DUF6894 domain-containing protein: substitution trials on an antibody Fv

The target is the DUF6894 domain-containing protein from Alphaproteobacteria; the sequence shown may be one domain of it.

Target sequence: MPRYYFDAYDQSDLTRDEEGIHCDLRSEIQERAIDALPDMARDALPNGPNHDFRIQVRDESDRVVFRATLTLTSEWFEGGPAR

Starting Fv, with H: for the heavy chain (VH) and L: for the light chain (VL), each numbered sequentially from its first residue: VH: QVQLVQSGAEVKKPGSSVKVSCKASGGSFSNNDYGWVRQAPGQGLEWVGSVRPISGLKNYARKFQGRVTITADKSSNIAYMELTSLRFEDTAVYYCARGGEYYYGGVLYYIYDGLGVWGQGTTVTVSS VL: QSALTQPPSASGSPGQSVTISCTGTYNGNKYRFRVSWYQQHAGKVPKLMIFEVSKRPSGVPDRFSGSKSGNTASLTVSGLQAEDEADYYCSSAGRIDRILVFGGGTKLTVL

A model of the two together, with the target as the first chain:
Amino acid sequence: MPRYYFDAYDQSDLTRDEEGIHCDLRSEIQERAIDALPDMARDALPNGPNHDFRIQVRDESDRVVFRATLTLTSEWFEGGPAR
Amino acid sequence: QVQLVQSGAEVKKPGSSVKVSCKASGGSFSNNDYGWVRQAPGQGLEWVGSVRPISGLKNYARKFQGRVTITADKSSNIAYMELTSLRFEDTAVYYCARGGEYYYGGVLYYIYDGLGVWGQGTTVTVSS
Amino acid sequence: QSALTQPPSASGSPGQSVTISCTGTYNGNKYRFRVSWYQQHAGKVPKLMIFEVSKRPSGVPDRFSGSKSGNTASLTVSGLQAEDEADYYCSSAGRIDRILVFGGGTKLTVL
Repeated sequence: MPRYYFDAYDQSDLTRDEEGIHCDLRSEIQERAIDALPDMARDALPNGPNHDFRIQVRDESDRVVFRATLTLTSEWFEGGPAR
Repeated sequence: QVQLVQSGAEVKKPGSSVKVSCKASGGSFSNNDYGWVRQAPGQGLEWVGSVRPISGLKNYARKFQGRVTITADKSSNIAYMELTSLRFEDTAVYYCARGGEYYYGGVLYYIYDGLGVWGQGTTVTVSS
Repeated sequence: QSALTQPPSASGSPGQSVTISCTGTYNGNKYRFRVSWYQQHAGKVPKLMIFEVSKRPSGVPDRFSGSKSGNTASLTVSGLQAEDEADYYCSSAGRIDRILVFGGGTKLTVL
């Protein structure tokens, strides 16, 4: 059973996966990676107008096989409260 | 209000298998992770594994990999745990549990790793 | 898989505060340090007291509080009452692998 490693980025702050997870299906890799992103955002936001969260999945040869990114952007328009 | 009702007590011989059921009522079944936690007599809580019914995603504690199968039947709202190659040390109460829906600060949360809803437990006794 | 260490026992007199610690083994992985606390009276099913380190479910008295510092989470029971005598378990979960681990439990005695 192949093992995959799920590295988590909060902006440039990397939490490297040293343990890995046995995964047989692409759908499992996708689900685990994508499902983690909302919780990372809930834990870290708000924090500035722009913020990226990323899960990057590596195989046993250290090659990246999947990436999922969640991006916050925000902006003010005219009519909001003065700075 | 979510309720979890488990199947009745089991007495099994070493080397056999047991399958415990957990029927969920009151609330969404498919969108919640259903976990299994056991407690041997006089011992602490031990997590066995979980399943997410909507996708079939399964998670097993390393100790049980190869011996446990956790499944869910969305049509009946029942989660199952099957443990094979039973040993005397598998004697325990087996609980099903899931994350809860919590209001905090006026917002509704579903917290998969905060096990807020527990079944009544199923006693499995492994004896000769 | 991670391990969580709790003291095997704790005690206090009525009205006092008691703190129970829960120390993890995987340093630096903030996505594995989502701590919950459970209370279990003898012969009863566990009850969730604290989730996400410090949040109380509805119906849990505010004299139960949670916190963390480094790899150690703490449950504090203030205004100790006789009915607080129970076993207390911490747990942590991996956000990605969804593996839960329980601590060994702490028997709280009210003197």

The structures and the binding outcomes on this page were all computed; none of them was measured.

1. Trial 1 paired two substitutions in CDR-H2 of the starting design, H:Ser55 to His and H:Leu57 to Asp. H:Ser55 hydrogen-bonded to target Glu31, while H:Leu57 lay against target Glu28, Glu31 and Arg32. As a variant of the current lead, the double mutant was predicted to be a weaker binder of the target, so the starting design stayed in place. The model gave no arrangement reliable enough to show what the new residues touched. One plausible reason is that Asp57 swapped a nonpolar side chain for a negative charge beside two target glutamates. The effect of His55 cannot be separated from it.

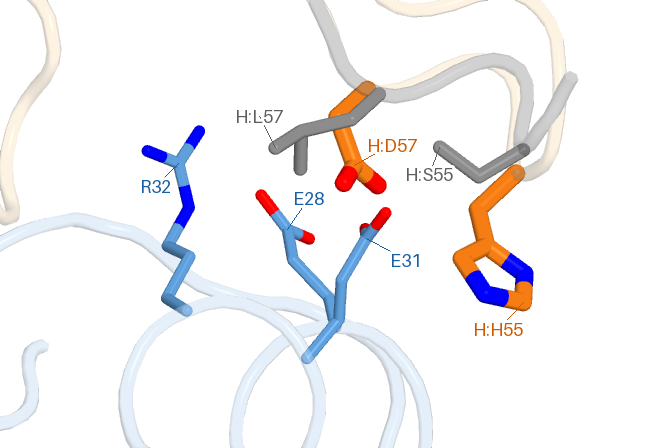
Close-up of H:Leu57 to Asp and H:Ser55 to His, with the old side chains in gray, the new ones in orange and target Glu28, Glu31 and Arg32 in blue. Each close-up shows one of several predicted models, with close polar atoms joined by dashes; a bond that most other predictions lack is treated as absent in the text.

2. Trial 2 combined L:Asn29 to Gly in CDR-L1 with L:Glu52 to Lys in CDR-L2. L:Asn29 had no lasting contact with the target, whereas L:Glu52 formed a salt bridge with target Arg42. With both substitutions in place, the target was predicted to be engaged worse than by the current lead, which was kept. Again the modelled pose was too uncertain for its contacts to be read. Lys52 would bring a positive charge towards a target arginine where there had been an attractive negative one, which probably hurt. The pairing leaves the share due to Gly29 unknown.

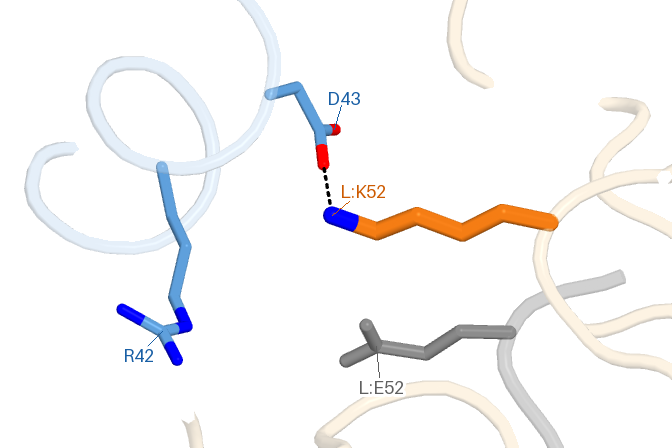
Close-up of L:Glu52 to Lys, with target Arg42 and Asp43 drawn.

3. Trial 3 made a single substitution in CDR-L3, L:Ile96 to Leu. The isoleucine side chain rested on target Phe6 and Arg32, and its backbone hydrogen-bonded to Arg32. If this substitution went ahead, the current lead was expected to remain the better binder of the target, and it was retained. No trustworthy set of contacts came out for Leu96. Leucine is as greasy as isoleucine and about the same size, so polarity cannot be the cause. The different branching of the side chain may matter here, though the model does not show how.

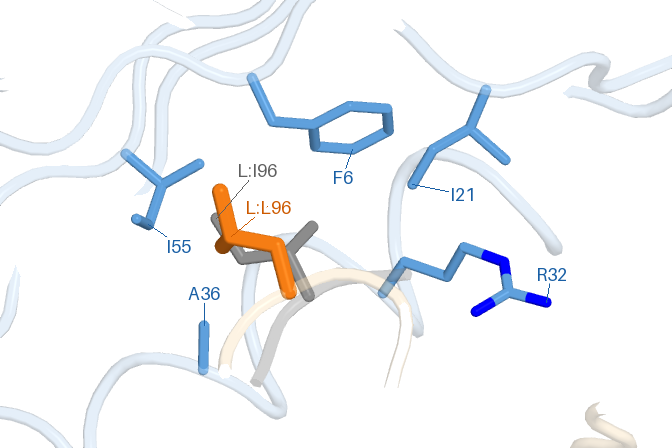
Close-up of L:Ile96 to Leu, with target Phe6, Ile21, Arg32, Ala36 and Ile55 drawn.

4. Trial 4 tested L:Arg32 to Ser in CDR-L1. The arginine made no steady contact with the target, although its neighbour L:Arg34 bridged to target Asp39 and sat near the like-charged Arg42. As a variant of the current lead, the serine version was predicted to be a stronger binder of the target, and it became the new lead. Ser32 itself made only slight contact with target Asp39 and Asp43. Nearby, L:Arg34 gained a salt bridge with Asp43 and was no longer close to Arg42, while L:Tyr31 lost its contact with target Thr15. Removing a bulky positive neighbour may have let L:Arg34 serve the acidic residues better.

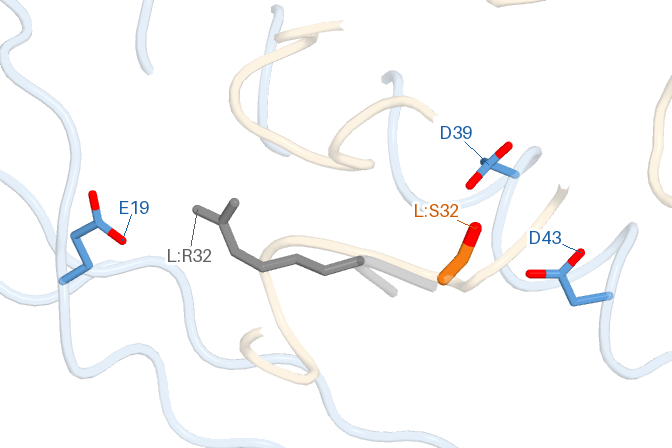
Close-up of L:Arg32 to Ser, with target Glu19, Asp39 and Asp43 drawn.

5. Trial 5 kept L:Ser32 and added H:Gly56 to Asp in CDR-H2. The glycine had no steady contact with the target, despite sitting between two residues that did. With Asp56 in place, the target was predicted to be engaged about as well as by the current lead, which was left unchanged. Asp56 did not reach the target either. The one difference in contacts was remote: L:Arg34 again came close to target Arg42. A side chain that stays clear of the target would be expected to have little direct effect.

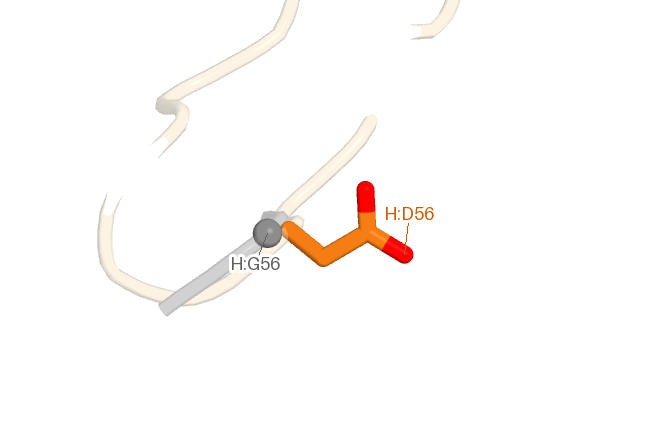
Close-up of H:Gly56 to Asp, where no target residue is close enough to be drawn.

6. Trial 6 joined L:Glu52 to Trp in CDR-L2 with L:Ile96 to Gln in CDR-L3. In the current lead, L:Glu52 held target Arg42 through a salt bridge. L:Ile96 lay against target Phe6 and Ala36, with a backbone hydrogen bond to Arg32. If the pair went ahead, the current lead was predicted to be much the better binder of the target, and it was kept. The new contacts could not be resolved with any confidence. Trp52 gave up the negative charge facing Arg42, and Gln96 put a polar group where a greasy one had been. Either could have contributed to the large loss, and this trial cannot divide it between them.

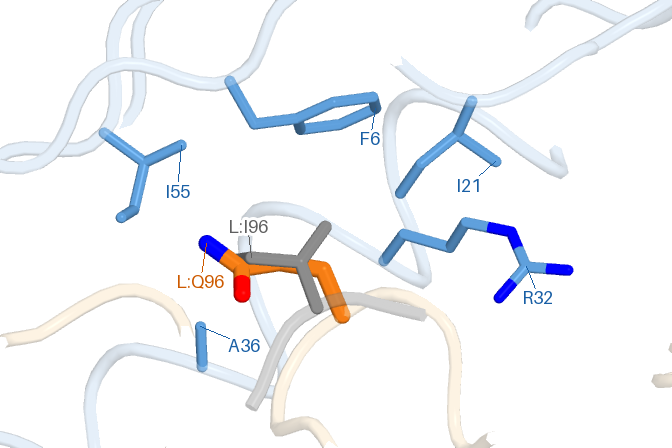
Close-up of L:Ile96 to Gln, with target Phe6, Ile21, Arg32, Ala36 and Ile55 drawn.

7. Trial 7 replaced H:Tyr110 with Arg in CDR-H3. The tyrosine had no steady contact with the target. As a variant of the current lead, the Arg110 design was predicted to be a weaker binder of the target and was not carried forward. Arg110 did not touch the target either, and no other contact changed, so the contacts do not explain the loss.

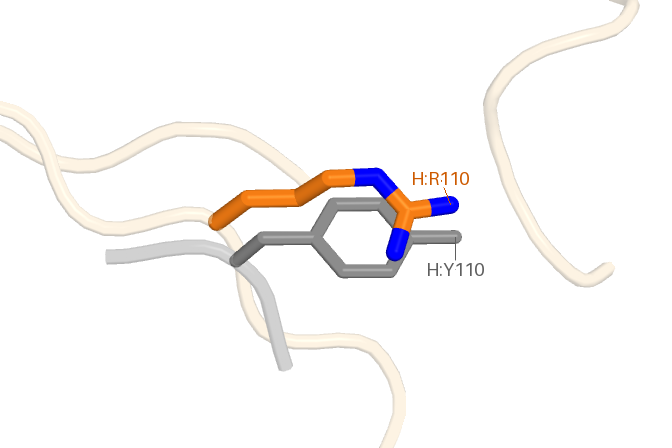
Close-up of H:Tyr110 to Arg, where no target residue is close enough to be drawn.

8. Trial 8 returned to CDR-L1 with L:Asn29 to Arg. In this lead the asparagine side chain hydrogen-bonded to the backbone of target Phe6 and touched Thr15 and Asp17. With Arg29 in place, the target was predicted to be engaged about as well as by the current lead, which stayed. Arg29 held no steady contact, and L:Arg34 moved close to target Arg42. The asparagine's contacts therefore seem to have contributed little to the predicted binding.

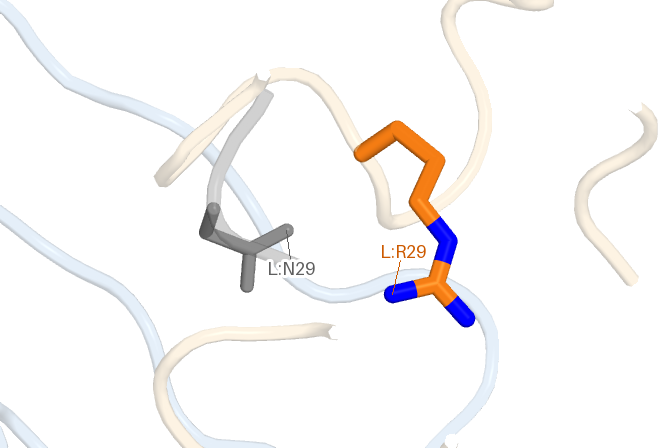
Close-up of L:Asn29 to Arg, with the old binder laid onto the new pose and no target residue close enough to be drawn.

9. Trial 9 paired H:Tyr112 to Thr in CDR-H3 with L:Asp97 to Ser in CDR-L3. H:Tyr112 only grazed target Asp39. L:Asp97 lay against target Ile21 and made a backbone hydrogen bond to Arg32. If both substitutions went ahead, the current lead was expected to be the better binder of the target, and it was retained. Thr112 lost touch with the target, and Ser97 kept the backbone hydrogen bond but not the contact with Ile21. Both new side chains are smaller, which may account for the lost contact, but the cost of each change remains unknown.

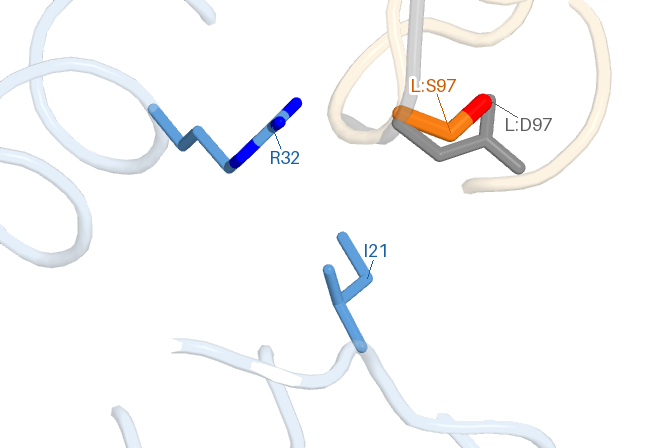
Close-up of L:Asp97 to Ser, with target Ile21 and Arg32 drawn.

10. Trial 10 changed L:Arg98 to Lys in CDR-L3. The arginine formed a salt bridge with target Asp35. As a variant of the current lead, the lysine version was predicted to be a stronger binder of the target. It became the new lead, carrying L:Ser32 and L:Lys98. Lys98 kept the salt bridge with Asp35, as its positive charge would allow. Elsewhere, L:Arg34 lost its bridge to target Asp43, so the contacts do not show where the gain came from.

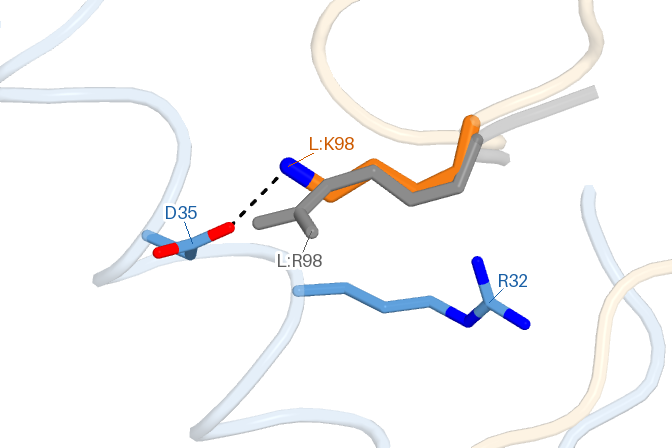
Close-up of L:Arg98 to Lys, with target Arg32 and Asp35 drawn.

11. Trial 11 made two substitutions in CDR-H3, H:Tyr104 to Glu and H:Ile111 to Leu. H:Tyr104 had no steady contact, and H:Ile111 just brushed target Arg42. With both in place, the target was predicted to be engaged better than by the current lead. The new lead therefore carried H:Glu104 and H:Leu111 along with L:Ser32 and L:Lys98. Neither new residue held the target directly. Other residues did more: H:Arg62 came against target Glu19, H:Tyr112 hydrogen-bonded to Asp39, and L:Arg34 regained its salt bridge with Asp43. The benefit thus looks indirect, and it cannot be assigned to one substitution.

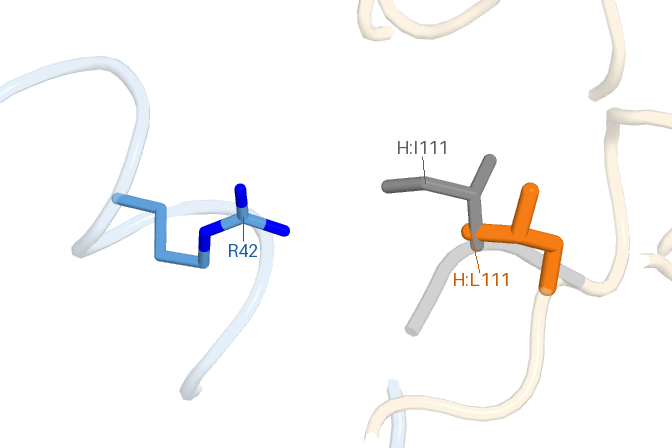
Close-up of H:Ile111 to Leu, with target Arg42 drawn.

12. Trial 12 tried H:Tyr34 to Phe in CDR-H1. The tyrosine had no steady contact with the target. If this substitution went ahead, the current lead was expected to be roughly matched as a binder of the target, and it was kept. Phe34 made no contact either, though L:Asn27 picked up a hydrogen bond to target Thr15. The change removes only a hydroxyl group, at a position away from the target, which fits the small effect.

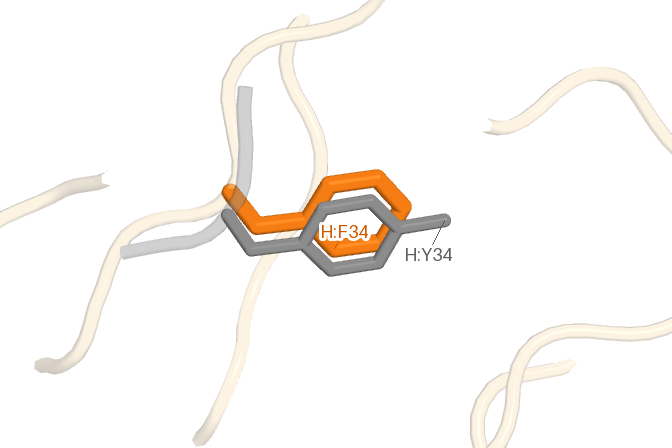
Close-up of H:Tyr34 to Phe, where no target residue is close enough to be drawn.

13. Trial 13 replaced H:Tyr102 with Asn in CDR-H3. This tyrosine, too, had no steady contact with the target. As a variant of the current lead, the Asn102 design was predicted to be a weaker binder of the target and was dropped. Asn102 did not reach the target, but L:Ile96 lost its side-chain contact with target Arg32. The loss of a large aromatic ring may have disturbed the binding surface indirectly, although the contacts give only partial support for that.

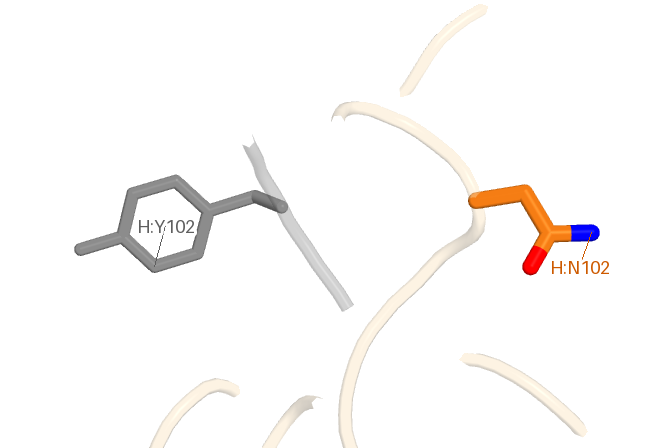
Close-up of H:Tyr102 to Asn, with the old binder laid onto the new pose and no target residue close enough to be drawn.

14. Trial 14 changed L:Asp97 to Tyr in CDR-L3. The aspartate touched target Ile21 and made a backbone hydrogen bond to Arg32, but also sat near the like-charged Glu19. With Tyr97 in place, the target was predicted to be engaged far worse than by the current lead, which remained. Tyr97 actually gained local contacts, with target Phe6, Asp17, Gly20, Ile21 and Arg32, including a hydrogen bond to Asp17. L:Lys98 also bridged to Asp39, and H:Leu57 reached Asp35. Meanwhile H:Arg52 and H:Ser55 lost their polar contacts with Glu31, and H:Leu57 left Glu28. The bulkier side chain may have gained its contacts at the expense of CDR-H2.

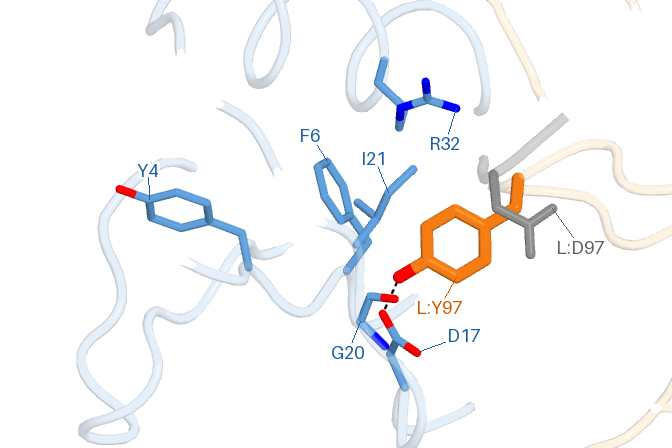
Close-up of L:Asp97 to Tyr, with target Tyr4, Phe6, Asp17, Gly20, Ile21 and Arg32 drawn.

15. Trial 15 tested L:Arg34 to Tyr in CDR-L1. The arginine formed salt bridges with target Asp39 and Asp43 and hydrogen-bonded to the backbone of Asp39, despite lying near Arg42. If this substitution went ahead, the current lead was predicted to be the better binder of the target, and it stayed. Tyr34 kept contact with Asp43, including a hydrogen bond, and L:Tyr31 touched Thr15. However, L:Arg95 lost its salt bridge and hydrogen bond to Asp39, and L:Asn29 lost its hydrogen bond to the backbone of Asp13. A neutral tyrosine cannot replace the positive charge between two aspartates, which is the likely reason.

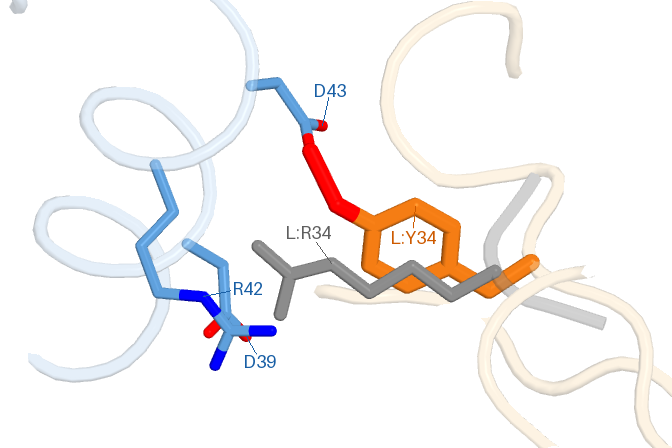
Close-up of L:Arg34 to Tyr, with target Asp39, Arg42 and Asp43 drawn.

16. Trial 16 combined H:Arg52 to Asn in CDR-H2 with L:Glu52 to Trp in CDR-L2. H:Arg52 bridged to target Glu31 and Asp35, and L:Glu52 bridged to Arg42. As a variant of the current lead, the pair was predicted to be a weaker binder of the target and was not adopted. Asn52 made no steady contact, while Trp52 lay against Arg42. H:Glu104 now bridged to Arg42, and L:Arg95 touched Ala36. These gains apparently did not make up for the charge pairs lost at the two substituted positions, whose separate costs are unknown.

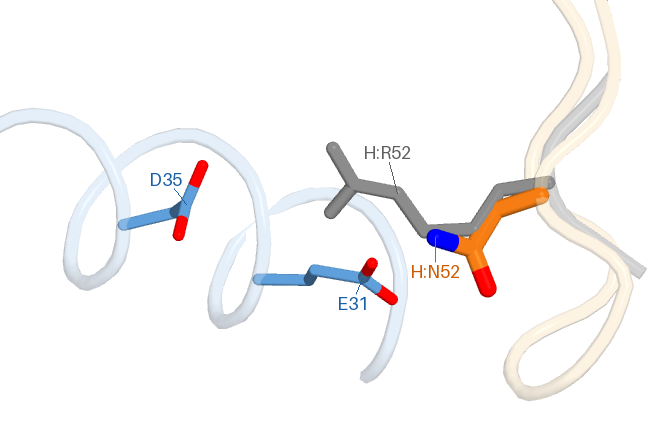
Close-up of H:Arg52 to Asn, with target Glu31 and Asp35 drawn.

17. Trial 17 changed L:Lys98 to Gln in CDR-L3. The lysine held target Asp35 through a salt bridge. With Gln98 in place, the target was predicted to be engaged worse than by the current lead, which was kept. Gln98 still hydrogen-bonded to Asp35, but H:Tyr112 lost its hydrogen bond to Asp39 and L:Ile96 its side-chain contact with Arg32. Glutamine is polar but uncharged, so the loss of charge attraction to Asp35 is a likely cause.

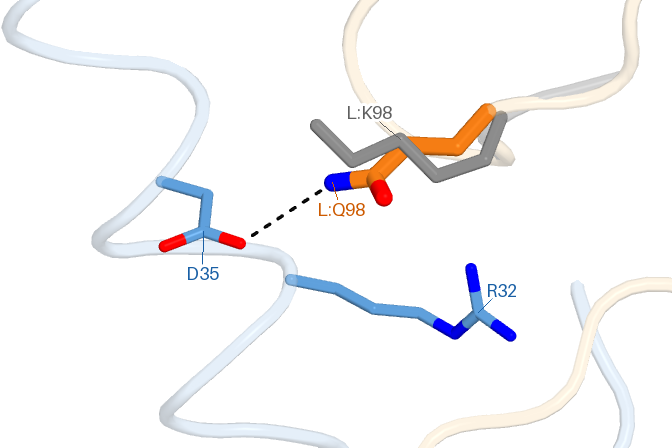
Close-up of L:Lys98 to Gln, with target Arg32 and Asp35 drawn.

18. Trial 18 replaced L:Ile96 with Pro in CDR-L3. The isoleucine rested on target Phe6 and Arg32 and made a backbone hydrogen bond to Arg32. If this substitution went ahead, the current lead was predicted to be by far the better binder of the target, and it was retained. The modelled contacts of Pro96 were too uncertain to interpret. Proline is still nonpolar, but it is smaller and more rigid, and either property may have upset the fit.

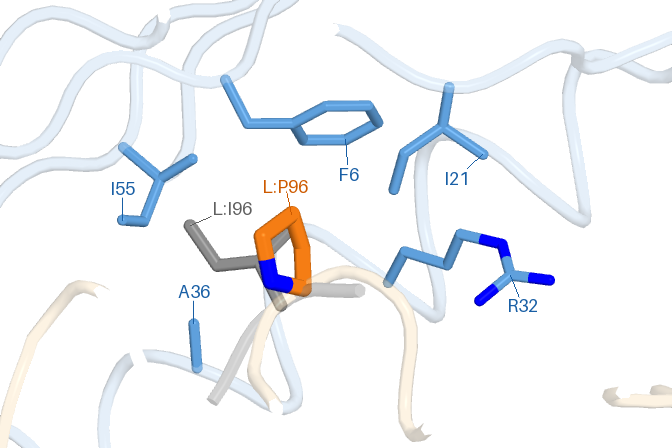
Close-up of L:Ile96 to Pro, with target Phe6, Ile21, Arg32, Ala36 and Ile55 drawn.

The best design overall was the lead set in trial 11, with L:Arg32 to Ser, L:Arg98 to Lys, H:Tyr104 to Glu and H:Ile111 to Leu. It was predicted to bind far better than the starting design, and its modelled interface carries moderate confidence.

Final Fv, VH then VL: VH: QVQLVQSGAEVKKPGSSVKVSCKASGGSFSNNDYGWVRQAPGQGLEWVGSVRPISGLKNYARKFQGRVTITADKSSNIAYMELTSLRFEDTAVYYCARGGEYYEGGVLYYLYDGLGVWGQGTTVTVSS VL: QSALTQPPSASGSPGQSVTISCTGTYNGNKYSFRVSWYQQHAGKVPKLMIFEVSKRPSGVPDRFSGSKSGNTASLTVSGLQAEDEADYYCSSAGRIDKILVFGGGTKLTVL

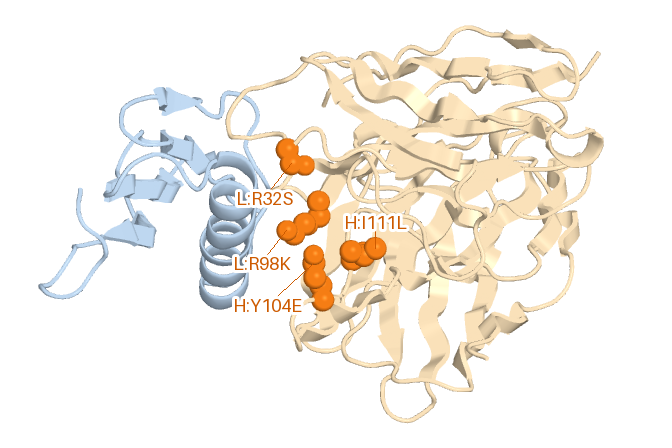
The whole final complex, with the target in pale blue, the binder in pale orange and the side chains that differ from the start as orange spheres.

What this target wants from a binder

The predictions favor positive side chains facing the acidic residues of the target's helices. H:Arg52 meets Glu31 and Asp35, L:Lys98 meets Asp35, and L:Arg34 and L:Arg95 meet Asp39 and Asp43. At L:98, lysine was favored over arginine and glutamine did worse; at L:34, tyrosine did worse. H:Arg52 was changed only alongside another residue, and L:Arg95 was never changed, so their importance is inferred from contacts.

Target Arg42 calls for the opposite charge, supplied by L:Glu52. Lys and Trp there both appeared in weaker designs, though always with a second substitution. L:Ile96 is best left alone: Leu and Pro each did worse by themselves, as did Gln in a pair. L:Asp97 should not become a bulky tyrosine, and serine was tried only in a losing pair. In CDR-H2, the predictions favor keeping H:Ser55 and H:Leu57, with the caution that they were tested only together.

Contact alone is not a sufficient guide. H:Tyr102 and H:Tyr110 did not touch the target, yet replacing them weakened predicted binding. By contrast, H:Gly56 to Asp, H:Tyr34 to Phe and L:Asn29 to Arg changed little, making those positions more promising places for variation.